A lone cysteine sits among the strands that form this site on CbiX, a cobalamin biosynthesis protein from an unclassified Streptomyces. Those strands mix aliphatic side chains with serines and histidines, and several arginines lie nearby.

The target sequence, possibly one domain of the protein, is: MRLTLVAFASPDRAARPWLEPDYVADLLYGAARPEELVEHVSASCGPGHVIVGFHTRHAPTDTGVTAILTGLVERALSTRPELAAWSVPAKAL

The starting design, a 64-residue minibinder with three helices, is: MSEFEELGEKFAKLFKKLEKILDEIDDLEEKIRLLSFINKKLNKTPKTPREIYEVLQKIVDELQ

All structures and binding effects here are computed, not measured. Substitutions are always in the binder, and each trial is compared with the parent sequence, meaning the best design so far.

Trial 1 is F4Y/F15E/E19L, which is predicted to perform worse against the target than the parent sequence. All three positions lie in helix 1. In the parent, Phe4 rests against target Met1, His40 and His55, Phe15 covers target Leu5, Ser42, Ser44 and Gly53, and Glu19 hydrogen-bonds to target Ser44 and Gly46. Burying a carboxylate in place of Phe15 could be costly, but the variant cannot be placed reliably, so its contacts offer no explanation.

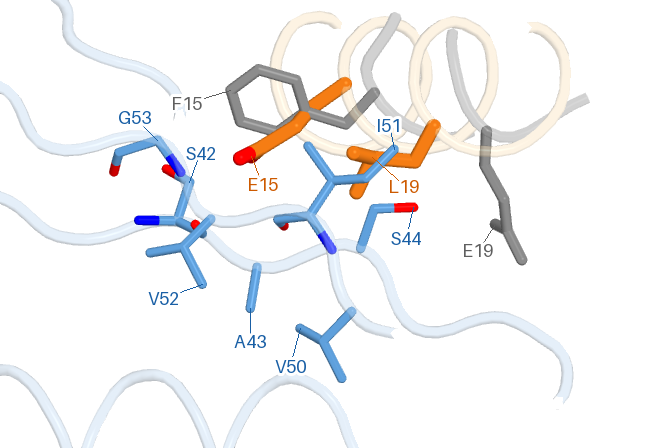
F15E/E19L with the variant laid onto the parent's pose, showing old side chains in gray, new ones in orange and target residues, including Ser42, Ser44 and Ile51, in blue. In every panel, a dashed line is a polar contact in that particular model; only those that persist from model to model count as bonds in the text.

Trial 2 is F15T/E19L/D23A, and predicted binding is far higher. The binder shifts position. Its Thr15 hydrogen-bonds to target His55, while Leu19 trades glutamate's polar group for packing against target Ser42, Ala43, Ser44 and Ile51. Ala23 gives up the aspartate's bond to target His49. These strands plausibly prefer an uncharged helix face, though no one substitution can take the credit. This becomes the parent sequence.

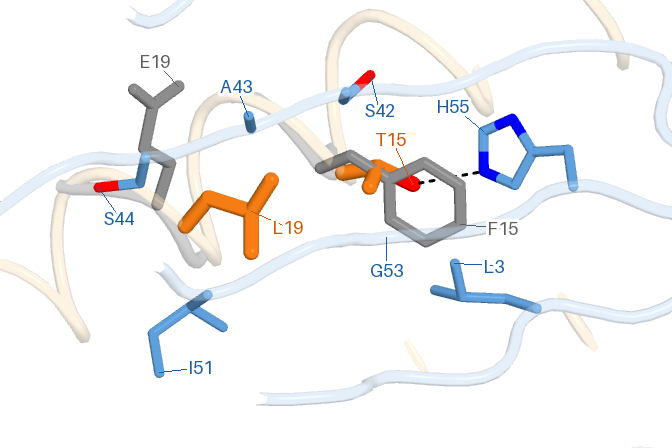
E19L and F15T near target Ser44, Ile51 and His55, with the old binder laid onto the new pose.

In trial 3, K31M, the computed affinity improves. Lys31 in helix 2 leans on target His49 and hydrogen-bonds to it. Methionine keeps the packing and also reaches target Ala7 and Ile51, so a flexible, uncharged chain probably suits this partly hydrophobic patch better than an ammonium group does. The substitution is carried forward.

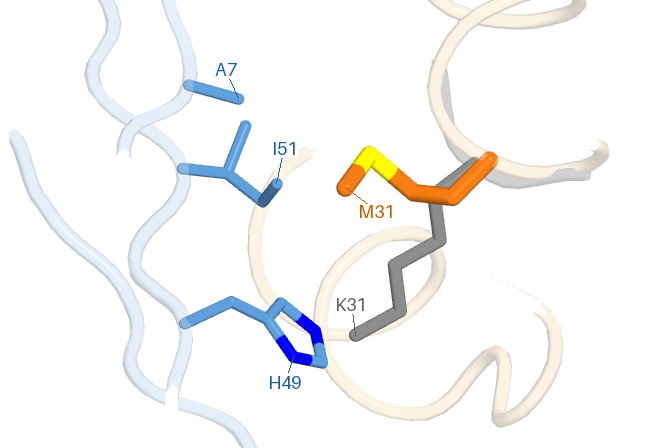
K31M with target Ala7, His49 and Ile51.

Trial 4, G8M/F11L/D26E/L42V, is expected to bind more avidly than the parent sequence. In helix 1, Met8 reaches target Met1 where glycine has no lasting contact, and Leu11 keeps that methionine while adding target His55. In the following loop, Glu26 retains a backbone bond to target Arg13 and, being a carbon longer, forms a salt bridge with target Arg16. Val42 mostly withdraws from target Leu3. The contributions cannot be separated, and all four are kept.

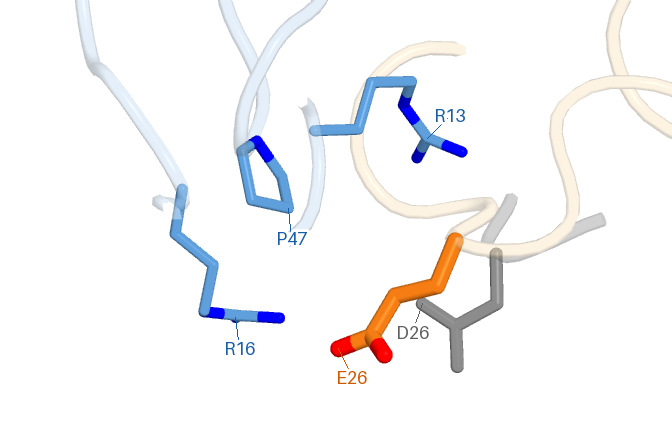
D26E with target Arg13, Arg16 and Pro47.

For trial 5, L28I/L35A/N43V/P46A, the computed verdict is unchanged binding. Ile28 exchanges target Ala9 for His49, Ala35 keeps only Leu5 of the target's Leu5 to Ala7 stretch, Val43 loses the asparagine's hydrogen bonds, and Ala46 only grazes target Pro60. New contacts elsewhere, such as binder Ser36 against target Leu93, may compensate. The parent sequence stays.

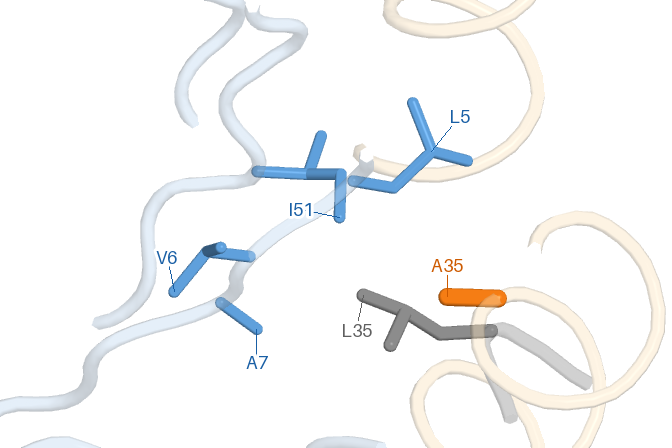
L35A with target Leu5, Val6, Ala7 and Ile51.

Trial 6, R33E/L35Y/P46A/K47S, is modelled on a par with the parent sequence. Glu33 gains a salt bridge to target Lys91, Tyr35 keeps leucine's packing and hydrogen-bonds to the backbone of target Ala7, and Ser47 pairs backbones with target Met1. Meanwhile, Ala46 loosens the loop's contact with target Pro60 and Thr61, and binder Met31 leaves target Ala7 and Ile51. Gains and losses may cancel, and nothing is kept.

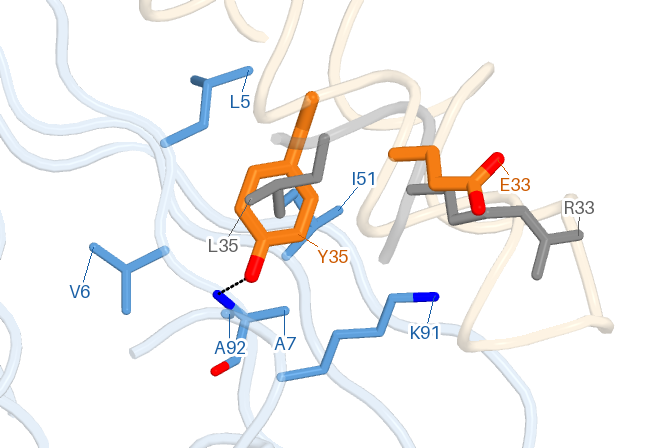
L35Y and R33E with target Leu5, Ala7, Ile51 and Lys91.

With M8Y/L19M/E26D/L28K in trial 7, predicted binding is lower. Tyr8 still meets target Met1, and Met19 spreads further across the strands than leucine, but binder Leu11 and Thr15 lose interactions with target His55. The shorter Asp26 lets go of target Arg13 and Arg16. Lys28 swaps packing on target Ala9 and Arg13 for a bond to the Ser10 backbone, and its charge may be unwelcome near those arginines.

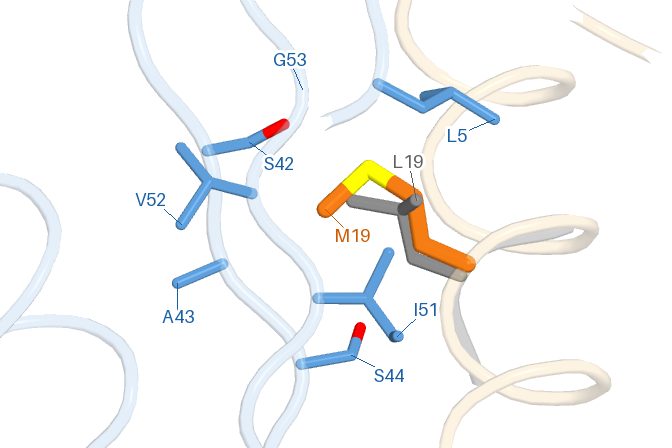
L19M with target Leu5, Ser42, Ser44 and Ile51.

In trial 8, L19K, the modelled affinity declines. Lysine covers the same target residues as leucine and more, even hydrogen-bonding to target Ser42. However, it brings a charge into the middle of the interface, and binder Leu11 and Thr15 again come away from target His55. Since methionine accompanies a similar loss, a longer chain here may change how helix 1 sits.

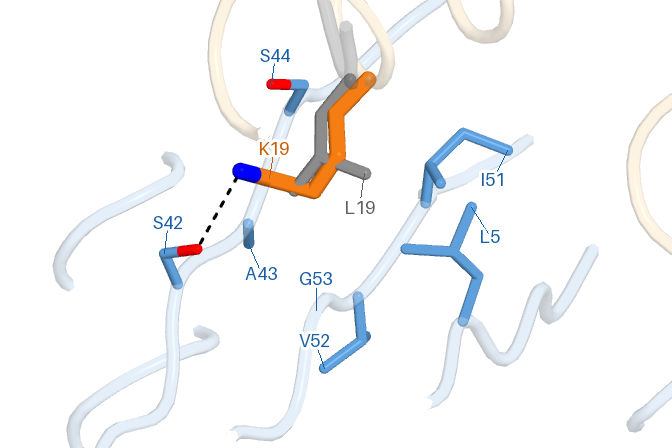
L19K with target Ser42, Ala43, Ile51 and Val52.

Trial 9, L22Y, is predicted to bind less avidly than the parent sequence. Leu22 in helix 1 nestles against target Ile51, whereas tyrosine only brushes it. Neighboring binder leucines pick up contacts, but binder Pro46 loses target Thr61. The larger, rigid ring probably fits this spot poorly.

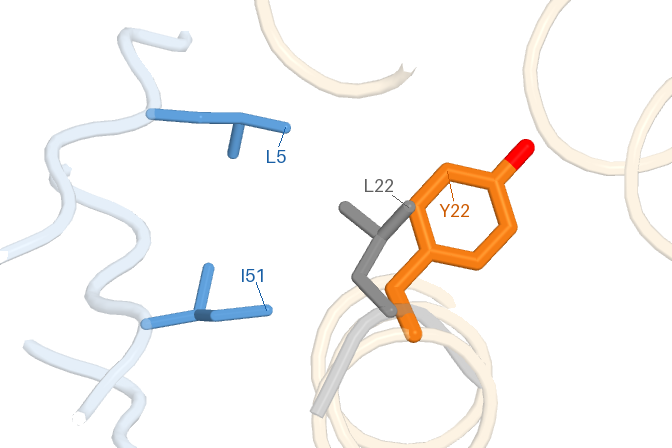
L22Y with target Leu5 and Ile51.

The prediction for trial 10, K20P, is unchanged binding. Lys20 hydrogen-bonds to target Ser44 through its backbone, and proline lies against that serine instead, while binder Lys16 loses its bond to target Ala43. The lysine side chain at position 20 appears dispensable, but the substitution offers no gain and is not kept.

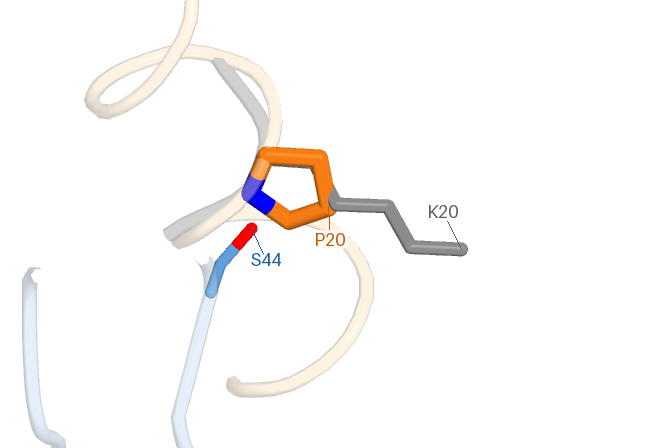
K20P beside target Ser44.

Trial 11 is M31Y, whose computed performance is worse than the parent sequence's. Tyrosine touches the same target residues as methionine, Ala7, His49 and Ile51, but nearby binder Leu28 loses target Ala9. The contacts explain little here. Perhaps the flexible thioether adapts to a space that a flat ring crowds.

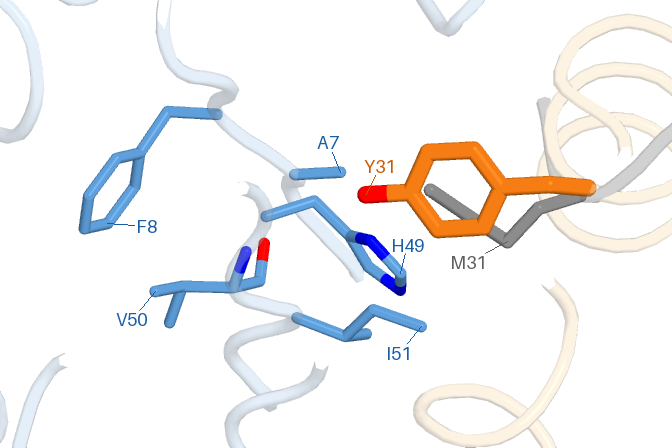
M31Y with target Ala7, His49 and Ile51.

For N43V, trial 12, predicted binding is far lower. Asn43, at the end of helix 2, hydrogen-bonds to target Arg2 and the backbone of target Leu3. Valine can only lean on the arginine, and binder Pro46 comes off target Pro60 and Thr61. The amide seems to anchor this end of the binder. That dependence varies with context, though, since trial 5 includes the same substitution at no net cost.

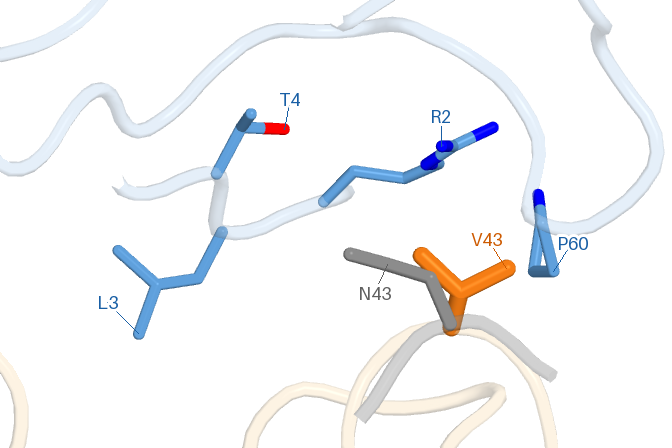
N43V with target Arg2, Leu3, Thr4 and Pro60.

In trial 13, V42Y, the computed affinity declines sharply. Val42 in helix 2 only skims target Leu3, and tyrosine finds no stable contact at all. Binder Asn43 also loses its bond to target Arg2, and binder Ile52 leaves target Leu3. The starting design accommodates leucine here, so the bulkier ring may be pushing its neighbors out of place.

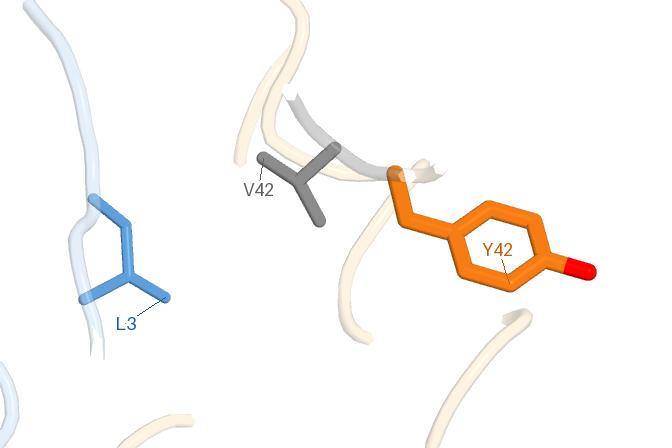
V42Y beside target Leu3.

Trial 14, L11A/E26N/L35V/K47E, is expected to bind far less avidly than the parent sequence. Ala11 no longer reaches target Met1 or His55, neutral Asn26 loses the salt bridge to target Arg16, and Val35 retains only target Leu5. Glu47 settles against target Pro60, but binder Pro46 leaves it, and binder Asn43 loses its bond to target Leu3. Losses across the interface probably add up.

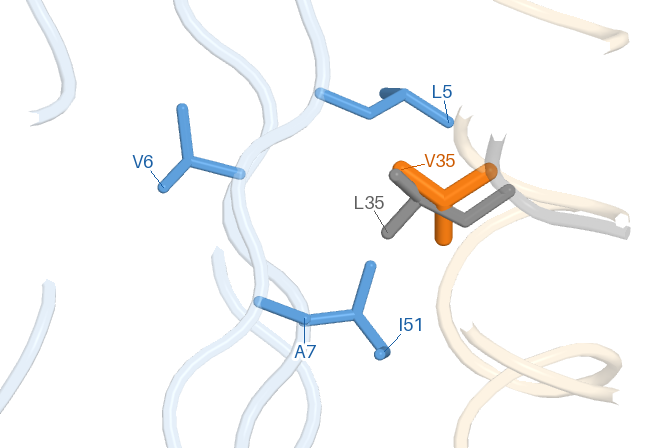
L35V with target Leu5, Val6, Ala7 and Ile51.

The modelled verdict on trial 15, K16E/K20Q/A23V/L35V, is unchanged binding. Gln20 and Val23 preserve the parent's contacts around target Ser44, Cys45 and His49, including hydrogen bonds made by the binder's backbone. Glu16 drops the bond to target Ala43, and Val35 touches target Leu5 and Ile51. Binder Glu26 loses target Arg13 and Arg16, which suggests those links are not essential. The parent sequence is retained.

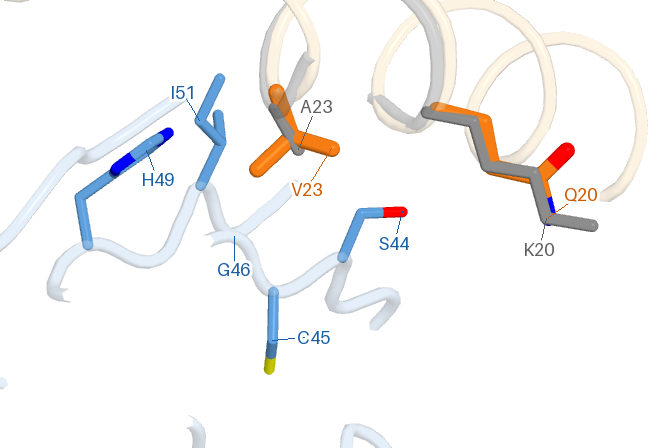
A23V and K20Q with target Ser44, Cys45 and His49.

Trial 16, L18R/M31V/N39I, is predicted to perform far worse than the parent sequence. No trustworthy pose emerges, so only the parent's contacts offer clues. Arginine would put a charge near target Leu5, and valine may be too short for the patch that binder Met31 covers. Isoleucine also lacks the amide of binder Asn39, which hydrogen-bonds to the backbone of target Leu5.

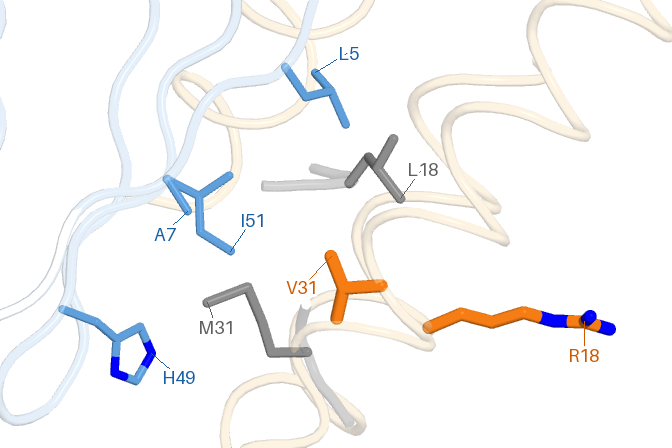
M31V and L18R near target Leu5, Ala7, His49 and Ile51, with the variant laid onto the parent's pose.

For trial 17, L22F/L28H/L35T/N43E, computed binding is far lower. Phe22 stays on target Ile51, and His28 gains hydrogen bonds to target Arg13 and His49. Thr35, however, brings a hydroxyl to a hydrophobic patch and loses target Val6 and Ala7. Glu43 hardly meets target Arg2 despite their opposite charges, and binder Pro46 detaches. The resemblance to trial 12 makes position 43 a suspect, without isolating it.

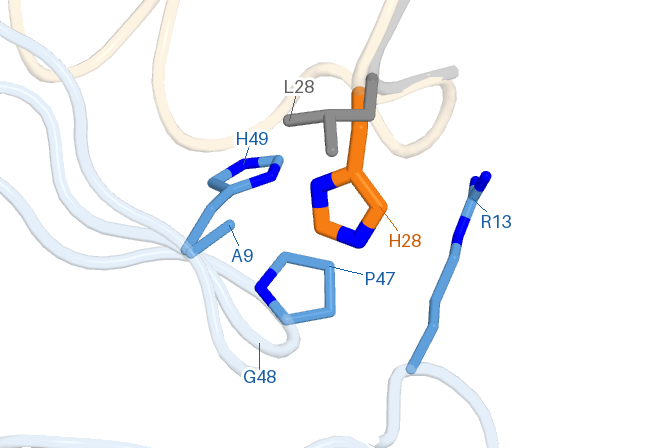
L28H with target Ala9, Arg13 and His49.

In trial 18, A23L/L28Y/M31N/N43Y, the predicted affinity falls steeply. Leu23 extends to target Gly46 and Ile51, and Tyr28 reaches target Pro89, but binder Lys16, Lys20 and Glu26 all lose hydrogen bonds. Polar Asn31 abandons most of methionine's packing, and Tyr43 bonds to the backbone of target Asp62 instead of to Arg2 and Leu3. The added bulk apparently cannot replace the original fit.

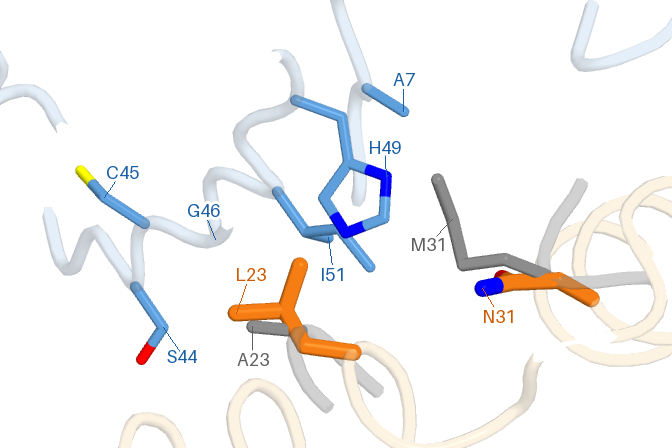
A23L and M31N with target Ala7, Cys45, His49 and Ile51.

Trial 19, L28W, is expected to bind about as well as the parent sequence. Near the start of helix 2, tryptophan keeps leucine's contacts with target Ala9 and Arg13 and adds target His49 and Pro89. In exchange, binder Glu26 loses its arginine partners and binder Met31 loses target Ala7. The ring seems to gain about as much as it displaces, and it is not kept.

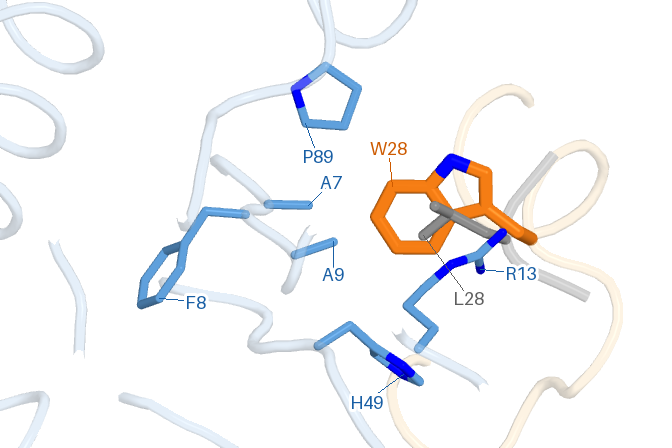
L28W with target Ala9, Arg13, His49 and Pro89.

The best design overall comes from trial 4. It carries G8M/F11L/F15T/E19L/D23A/D26E/K31M/L42V, has a confidently modelled interface, and is predicted to bind far better than the start.

Its sequence is: MSEFEELMEKLAKLTKKLLKILAEIEDLEEMIRLLSFINKKVNKTPKTPREIYEVLQKIVDELQ

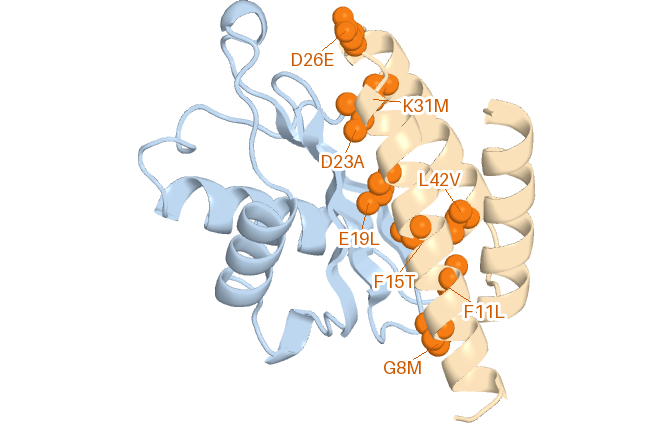
The final complex, with the target pale blue, the binder pale orange and side chains that differ from the start as orange spheres.

For this target, the predictions favor a mostly uncharged face of medium-sized side chains laid across the strands. That means binder Leu19, Leu22 and Met31 around target Ile51, with binder Leu35 along target Leu5 to Ala7. Toward the start of helix 1, the favored design puts Met8 and Leu11 on target Met1 and Thr15 on target His55, although the evidence for these comes only from combined substitutions.

The favored polar residues are short ones that meet the target's backbone: binder Asn43 at target Leu3 and, less certainly, binder Asn39 at target Leu5. Binder positions 20 and 28 each tolerate a very different side chain, position 35 accepts several in combination, and the salt bridge from position 26 appears optional.

The predictions argue against lysine at binder positions 19 or 31, tyrosine at 22, 31 or 42, and replacing Asn43 without compensating changes. Extra contacts from a larger side chain often come at the expense of its neighbors, so check what the rest of the interface gives up.